# A helical minibinder against a UDP binding domain-containing protein

The target, a UDP binding domain-containing protein from Turicimonas muris: NPGDKQHTISTIVKVVSGIDEKSLVNISNLYKLIVRDVCLSSSIEVAEAAKLLENIQRDVNIALMNEIWSCLTRLDISTDEVLRVASTKWNFIKFHPGLVGGHCIAVDPYYLIEKAQEKGIVLPLVKQARVTNESIIFSLYRRILQILQFPNEGKRVLIKGLSFKPNVTDLRNSKVPALKILLEEVGVLVDVYDPLVSREQAKEAFNIDLSRIEEVSSVDYNLVVSPYDLSITTNP

The starting binder, 72 residues in three helices: SREEDRAELERFARKFFRLFRALMEGGFGYNREAREEMRSMMREFRRRFNDPNVWDEFFDFLGEFLYDLLAR

The predicted pose of the binder on its target:
């Protein structure tokens, strides 16, 4: 009911005011303790849940895109083309597949899952979204190796991006270093390019020597990979 | 046999997963021992299994292991 939010502290005060002086002081003191504790607890819990919901919603939508990417890729259907066509509808909310990084998205869903579990409540969709988004690196790795074909040794791959999402300098929980290592251990030669991240920052955080634009321009890569939308293209 | 191949595939996937976790926890590029172990294991895996369908099963195991770690 829209009218539920119209009651005020003045309504509560009116109820208290109908009693004799000694009773009014006692009731007022008890009321203040109860209302303060309830309001603070409710407001904090609601604000926390709202913030969790924002991140969980984003995580679930990205997980949907990652799952669809995995499916379409195994069917040899272009995810980019499917998203382009779907995006012609006014009510389509566009998200991209991607290697999900950062700290808040990776932590907030688990916090809610743990709180719910304390009460015997399961959140299977939220749980699976986390698993999907953490496992997508394996799907991407598989697809890269499939396209490169064996033997992989000596093949050259460019990863365009190091930060955890596009257009930021923040490297927290980037999955790109893991992808680079996985490819290198099967003999693939991997360069990473990110024009917004300093070479010193990349070296310090991940022991990665970022490629310069001159170096990238002079190499015929077998594949170019974007962690931000999972696109894989042949370098022209 | 198929059952023997699947059991061997699961053993490779379990080792891959454990090494992957060690690399993630040990700082990228600094865990030389884990990297050498991963390289050796992947060389043997590629020698033993070169069928695309086998690779799909390998990665399905990784998904299961990750679910067990994160969701249970």
């Amino acid at each position: 009911n829209p009218g539920d939010k119209q009651h005020t502290i003045s309504t509560i005060v009116k109820v208290v005011s109908g009693i004799d002086e000694k009773s009014l002081v006692n009731i007022s003191n008890l009321y203040k303790l109860i209302v303060r504790d309830v309001c603070l607890s409710s407001s904090i819990e609601v604000a926390e849940a709202a913030k969790l919901l924002e991140n969980i919603q984003r995580d679930v939508n990205i997980a949907l895109m990652n799952e669809i990417w995995s499916c379409l890729t195994r069917l040899d259907i272009s995810t980019d083309e499917v998203l382009r066509v779907a995006s012609t509808k006014w009510n389509f909310i566009k998200f991209h597949p991607g290697l999900v990084g950062g700290h808040c998205i990776a932590v907030d869903p688990y916090y809610l899952i743990e709180k719910a579990q304390e009460k015997g409540i399961v959140l299977p969709l939220v749980k699976q979204a986390r698993v999907t988004n953490e496992s997508i690196i394996f799907s991407l790795y598989r697809r890269i190796l499939q396209i490169l074909q064996f033997p992989n040794e000596g093949k050259r791959v460019l990863i365009k991006g190091l930060s955890f999402k596009p257009n930021v300098t923040d490297l927290r929980n980037s999955k790109v270093p893991a992808l680079k290592i996985l490819l290198e251990e099967v003999g693939v030669l991997v360069d990473v390019y990110d024009p917004l991240v300093s070479r010193e920052q990349a070296k310090e955080a991940f022991n990665i020597d970022l490629s310069r634009i001159e170096e990238v321009s002079s190499v015929d890569y077998n594949l170019v990979v974007s962690p931000y939308d999972l696109s894989i293209t042949t370098n022209p | 046999s198929r059952e023997e191949d699947r059991a061997e595939l699961e053993r490779f996937a379990r080792k891959f997963f454990r090494l992957f976790r060690a690399l993630m926890e040990g700082g990228f590029g600094y865990n030389r021992e884990a990297r050498e172990e991963m390289r050796s294991m992947m060389r043997e895996f590629r020698r033993r299994f070169n069928d695309p369908n086998v690779w799909d099963e390998f990665f399905d195991f990784l998904g299961e292991f990750l679910y067990d770690l994160l969701a249970r």

The site was mostly helical. At its centre lay the target's hydrophobic Ile137, Phe138, Tyr141 and Leu182, bordered by Glu184 and Glu185, by Arg74 and Arg142, and by a loop carrying Phe150. Residues numbered 74 and above belong to the target here, and lower numbers to the binder.

Nothing was tested experimentally: all structures and effects on binding are computed predictions. Each round mutated the running best and was compared with it.

## Helix 2 and the acidic edge

Round 1 made Arg46Glu, and the predicted effect was negative. On binder helix 2, Arg46 had formed a salt bridge with the target's Glu153, hydrogen-bonded to the Val186 backbone and packed against Phe150 and Val186. Glutamate kept the Phe150 contact and found a hydrogen bond to Asn152, but lost the rest. Placing a negative charge near Glu153 probably contributed to the decline, and the starting design remained the running best.

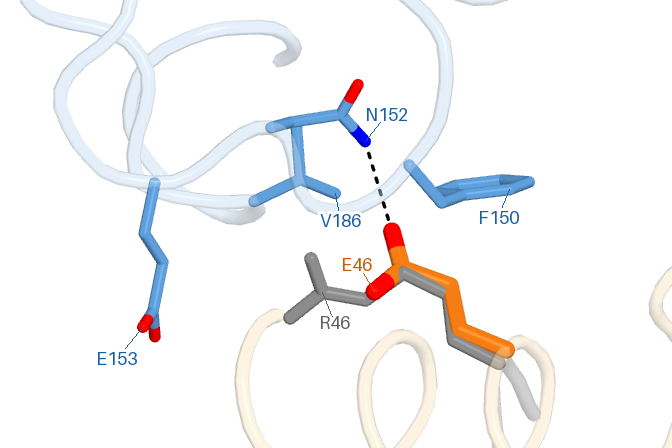
Arg46Glu near the target's Phe150, Asn152, Glu153 and Val186, with the old side chain gray, the new one orange and target residues blue. The close-ups each come from a single predicted structure, whose polar contacts are dashed; the discussion ignores those that don't recur across predictions.

With Arg39Asn in round 2, the modelled interaction got much weaker. Arg39, also on helix 2, had lain against the target's Glu185 and formed a salt bridge with it. The variant could not be placed reliably on the target and was dropped. Asparagine is short and neutral, so the result suggests that arginine's reach, its charge or both mattered here.

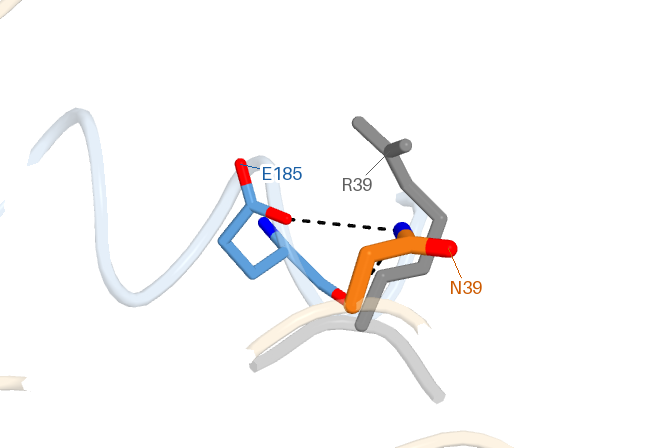
Arg39Asn beside the target's Glu185.

Round 3 combined Tyr30Thr + Arg46Asp, and the modelled interface deteriorated sharply, leaving no dependable pose. Tyr30, in the loop after helix 1, had rested on the target's Asn207. Threonine shortened that side chain, while aspartate again put an acid where Arg46 had paired with Glu153. Their separate costs could not be read, and neither was kept.

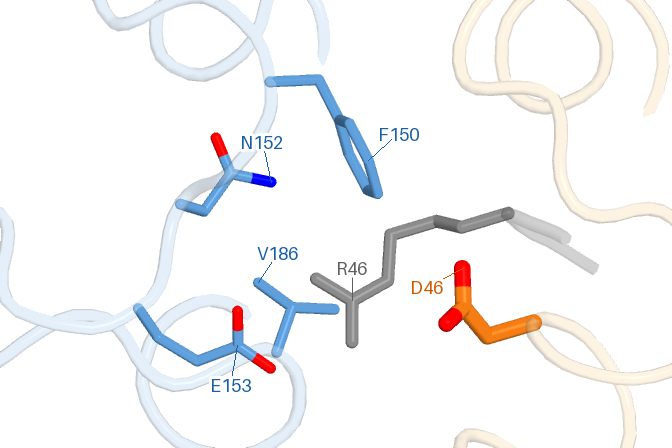
Arg46Asp with the target's Phe150, Asn152, Glu153 and Val186.

## The hydrophobic centre and its borders

Tyr30Val + Arg39Glu + Arg46Asn + Leu70His, in round 4, was expected to be a far weaker binder and was discarded. No convincing complex emerged. The set removed the arginines paired with Glu185 and Glu153 and shrank the loop residue beside Asn207. On helix 3, it also put a polar ring where Leu70 had packed against the target's Tyr110, Val131 and Glu134. Repulsion between Glu39 and Glu185 was one plausible cause among several.

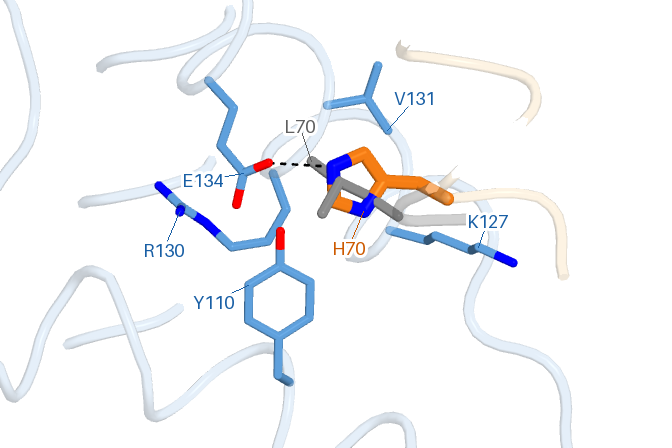
Leu70His among the target's Tyr110, Lys127, Arg130, Val131 and Glu134.

For round 5, Phe20Asp + Leu23Val + Tyr30Thr + Asp56Glu, the predicted effect was strongly negative. Phe20 on helix 1 had sat against the target's Ile137, Phe138 and Leu182, where burying a carboxylate would probably be costly. The other mutations trimmed side chains near Ile181 and Asn207 and lengthened the acid paired with Arg74 and Arg142. With the pose uncertain, no single cause could be established, and the set was dropped.

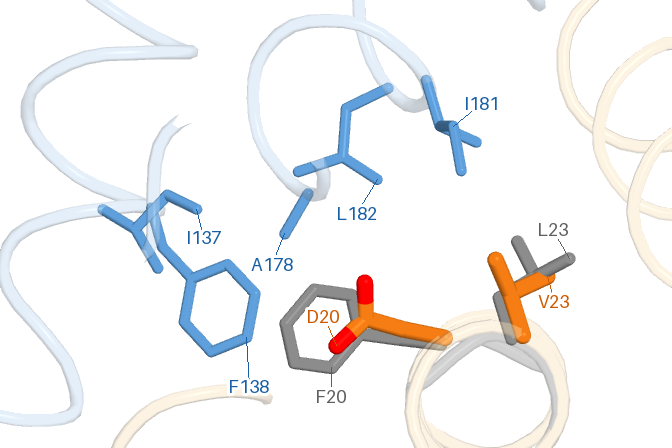
Phe20Asp and Leu23Val laid onto the earlier design's pose, near the target's Ile137, Phe138, Ala178, Ile181 and Leu182.

Round 6 brought Phe28Ala + Met42Phe + Arg46Lys + Leu62Phe, and the modelled interaction became far weaker. Alanine removed the loop ring that had covered the target's Pro177, Ala178 and Ile181. Rigid rings replaced Met42 against Val186 and Leu62 against Phe138, while lysine preserved the charge at 46. Lost packing and crowding were both possible, but the variant gave no trustworthy pose and was set aside.

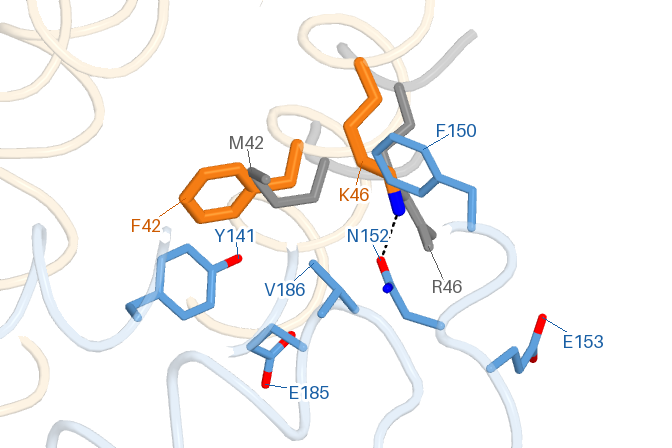
Arg46Lys and Met42Phe with the target's Tyr141, Phe150, Asn152, Glu153, Glu185 and Val186.

The modelled interface also deteriorated badly in round 7, with Gly29Arg + Arg35Phe + Arg39Tyr + Asp60Asn. Arg35 had packed on the target's Ile181 and formed salt bridges with Glu184 and Glu185, so aromatic rings at 35 and 39 presumably left that acidic patch without partners. Gly29 had only grazed Ile181 and Asn207, and Asp60 had no stable contact. The binder's position became uncertain, and nothing was retained.

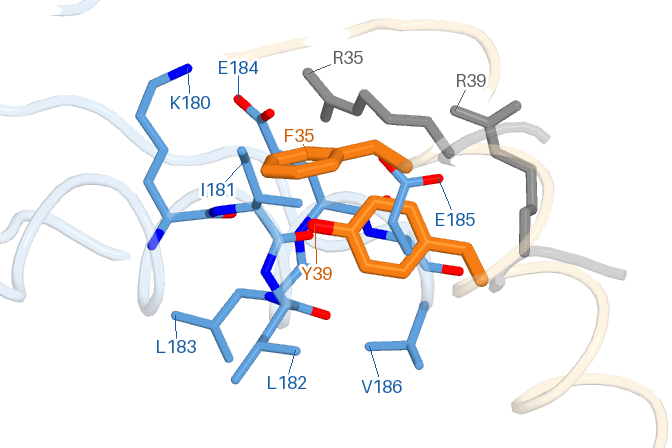
Arg35Phe and Arg39Tyr laid onto the earlier design's pose, beside target residues Lys180 through Val186.

Round 8, Phe20Leu + Asp56Asn + Gly63Trp + Ala71Leu, produced what was expected to be a much weaker binder. It reduced the side chain facing the target's Phe138 and neutralized the partner of Arg74 and Arg142. It also added bulk on helix 3, where Gly63 had brushed Val131 and Ala71 had met Lys127. No reliable pose was available to separate these effects, and the starting design still stood.

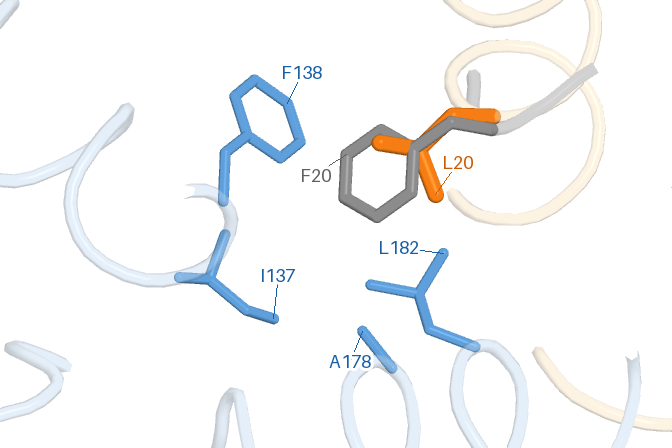
Phe20Leu facing the target's Ile137, Phe138, Ala178 and Leu182.

Round 9 paired Arg2Glu + Phe20Tyr, and the predicted effect was positive. Tyr20 packed against the same target residues as phenylalanine had, Ile137, Phe138 and Leu182, so the site accommodated a ring with an added hydroxyl. Position 2 had no lasting target contact before or after. The contacts did not explain the gain, and both mutations entered the running best without either earning separate credit.

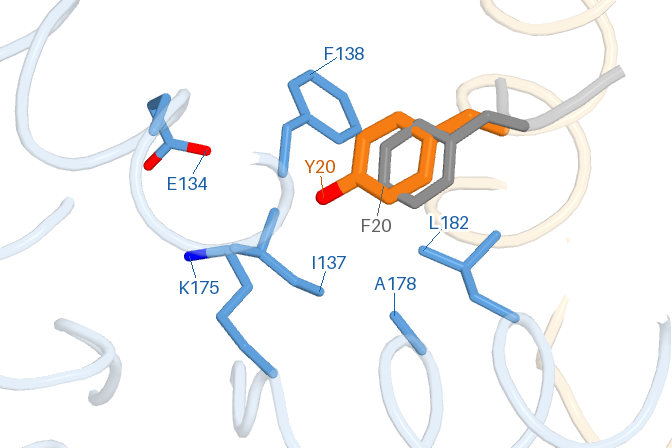
Phe20Tyr with the target's Glu134, Ile137, Phe138, Lys175, Ala178 and Leu182.

With Gly63Tyr in round 10, the modelled interaction got stronger. Glycine had hardly reached the target's Val131, whereas tyrosine packed on Val131 and Ser135 and hydrogen-bonded to Gln128. The ring appeared to fill unused space while offering its hydroxyl to a polar neighbour, and replacing glycine may also have steadied helix 3. Tyr63 was carried forward.

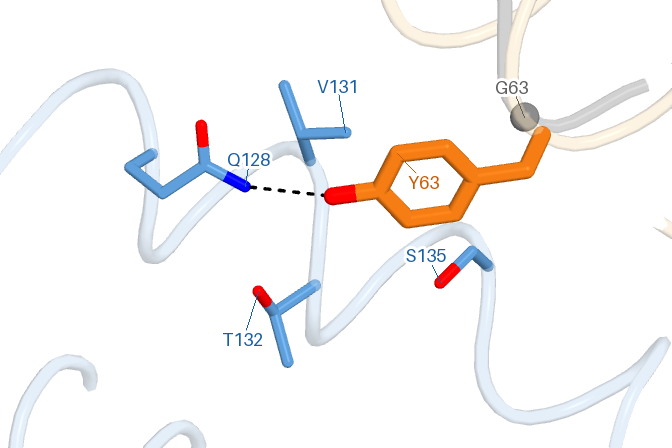
Gly63Tyr beside the target's Gln128, Val131, Thr132 and Ser135.

## The aromatic contacts and the Phe150 side

Phe16Ile + Phe28Ser + Arg46Phe + Asn53Asp, in round 11, made the modelled interface deteriorate greatly. Phe16 had packed on the target's Phe138, Tyr141 and Leu182, and Phe28 on Pro177, Ala178, Ile181 and Phe206. Neither replacement held a steady contact, and position 53 had none either way. Phe46 traded arginine's polar bonds for packing on Leu145 and Phe150, while staying against Val186.

Elsewhere, Leu23 reached Ile181 and Met42 reached Tyr141, but Tyr30 and Arg35 lost packing. Removing the rings at 16 and 28 probably outweighed the new contacts, and the set was rejected.

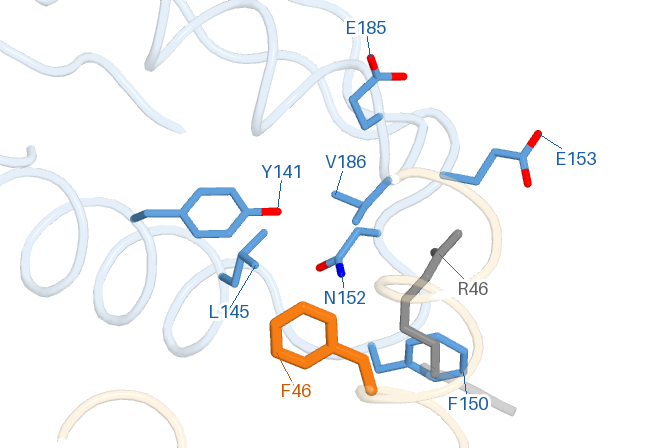
Arg46Phe among the target's Tyr141, Leu145, Phe150, Asn152, Glu153, Glu185 and Val186.

Round 12 tried Arg46Gln, whose predicted effect was about neutral. Glutamine gave up the salt bridge to the target's Glu153 and the bond to the Val186 backbone, but still packed on Val186 and hydrogen-bonded to Asn152. The salt bridge therefore looked dispensable, and glutamate's earlier penalty more likely reflected its negative charge. The running best kept Arg46.

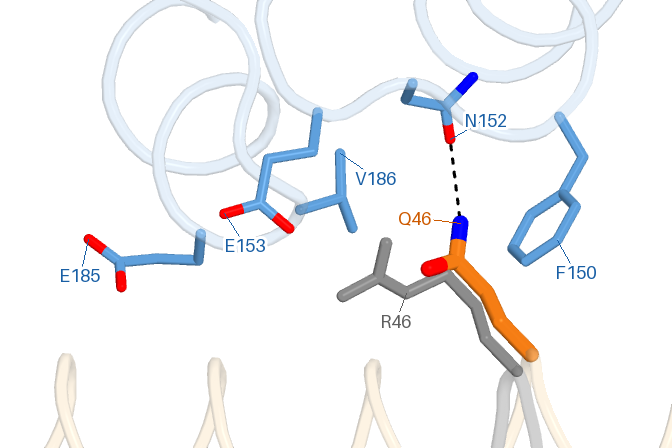
Arg46Gln with the target's Phe150, Asn152, Glu153, Glu185 and Val186.

In round 13, Tyr20Trp + Phe28Tyr + Arg39Leu + Leu70Phe had a strongly negative predicted effect and was not kept. It enlarged well-packed side chains facing the target's Phe138, Pro177 and Val131, and removed Arg39's salt bridge to Glu185. The model found no credible pose. Given round 2, losing Arg39 might have been enough, so the larger rings could not be judged individually.

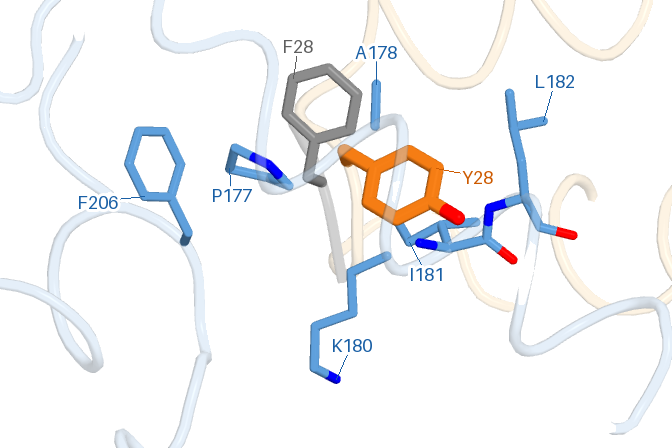
Phe28Tyr laid onto the earlier design's pose, near the target's Pro177, Ala178, Lys180, Ile181, Leu182 and Phe206.

## Helix 3 and the loop after helix 1

Round 14 introduced Arg47Gly + Trp55Leu + Glu64Leu + Leu66Val, and the modelled interface improved. Trp55 had lain on the target's Leu145 and Phe150; leucine instead met Arg142, Leu145 and Gln146. At 66, packing moved from Glu134 and Ser135 to Val131 and Phe138, a more hydrophobic setting that should suit valine. Gly47 brushed Phe150 where arginine had made no steady contact, and position 64 still made none.

The binder's Met24, Phe49 and Asn50 gained contacts with Ala178, Phe150 and Gln149, respectively, while Arg46 lost its hold on Glu153 and Val186. Smaller side chains may have let the helices settle differently, though no mutation was isolated. All four joined the running best.

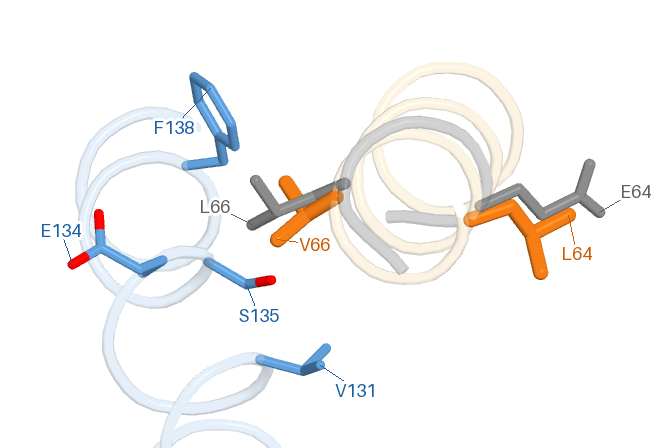
Leu66Val and Glu64Leu with the target's Val131, Glu134, Ser135 and Phe138.

After Phe28Thr + Met38Asn + Asp56Ser + Leu70Tyr in round 15, the modelled interaction was much weaker. Thr28 lost the ring's packing on the target's Pro177, Ile181 and Phe206. Asn38 exchanged packing on Leu182 and Glu185 for a hydrogen bond to Glu185. Ser56 gave up the salt bridges to Arg74 and Arg142, and Tyr70 kept Tyr110 and Glu134 but lost Val131.

Tyr20 shifted from Leu182 to Ala178, Leu23 gained packing, and Arg35 and Asn50 lost some. The damage appeared widely spread, and the variant was dropped.

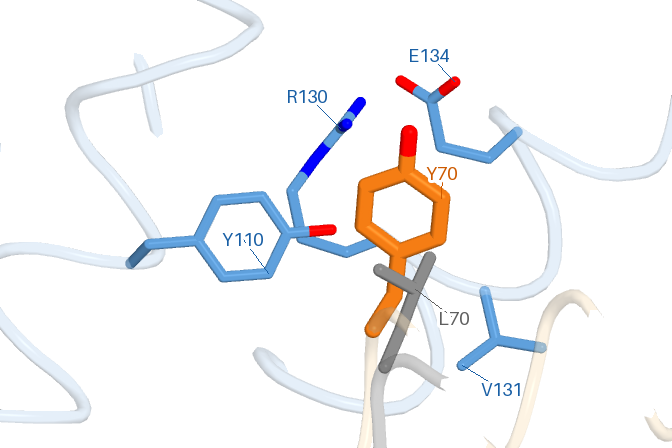
Leu70Tyr beside the target's Tyr110, Arg130, Val131 and Glu134.

Round 16 made Tyr30Ser, and the modelled interface was essentially as good as before. By then Tyr30 only skimmed the target's Asn207, and serine made no steady contact. This loop position seemed to contribute little, and the running best was unchanged.

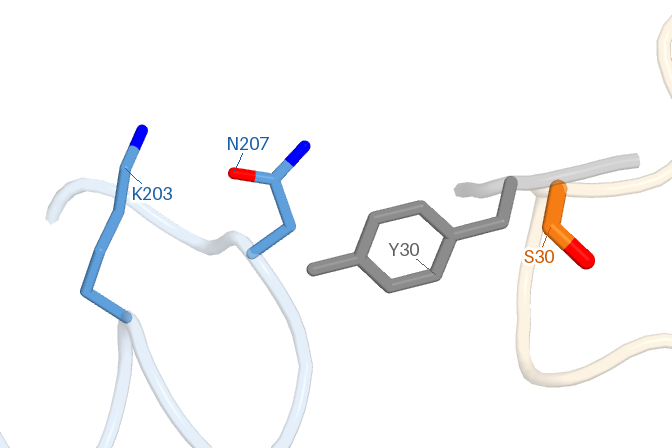
Tyr30Ser near the target's Lys203 and Asn207.

## The whole interface

The best design overall came from round 14: SEEEDRAELERFARKFFRLYRALMEGGFGYNREAREEMRSMMREFRGRFNDPNVLDEFFDFLYLFVYDLLAR

It carried Arg2Glu + Phe20Tyr + Arg47Gly + Trp55Leu + Gly63Tyr + Glu64Leu + Leu66Val. Its interface was modelled with confidence, and it was expected to be a far stronger binder than the start.

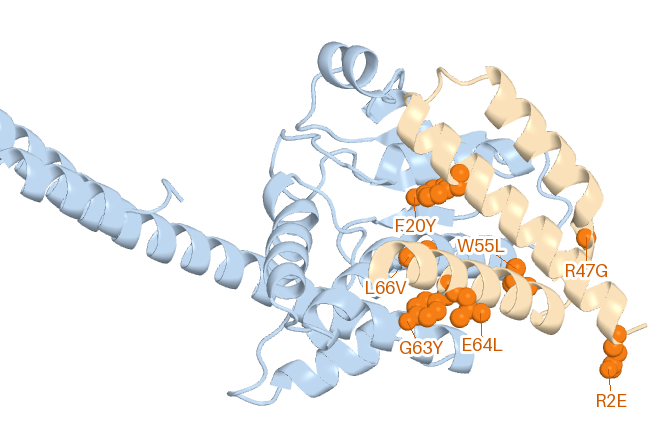
The final complex, with the target pale blue, the binder pale orange and side chains that differ from the start as orange spheres.

The predictions favored aromatic binder residues at 16, 20 and 59 around the target's Phe138, Tyr141 and Leu182, with Phe28 covering Pro177, Ile181 and Phe206. Along helix 3, they favored tyrosine at 63, reaching Gln128, and were compatible with aliphatic side chains at 55, 62, 66 and 70. At the edges, they favored complementary charges: Arg35 and Arg39 against Glu184 and Glu185, and Asp56 against Arg74 and Arg142.

Single mutations gave the firmest guidance: keep Arg39 and Tyr63, avoid glutamate at 46, and treat glutamine at 46 and serine at 30 as tolerated. On the less certain evidence of combined mutations, the predictions disfavored shrinking the rings at 16 and 28, placing charge in the hydrophobic centre, and removing the charges at 35 and 56.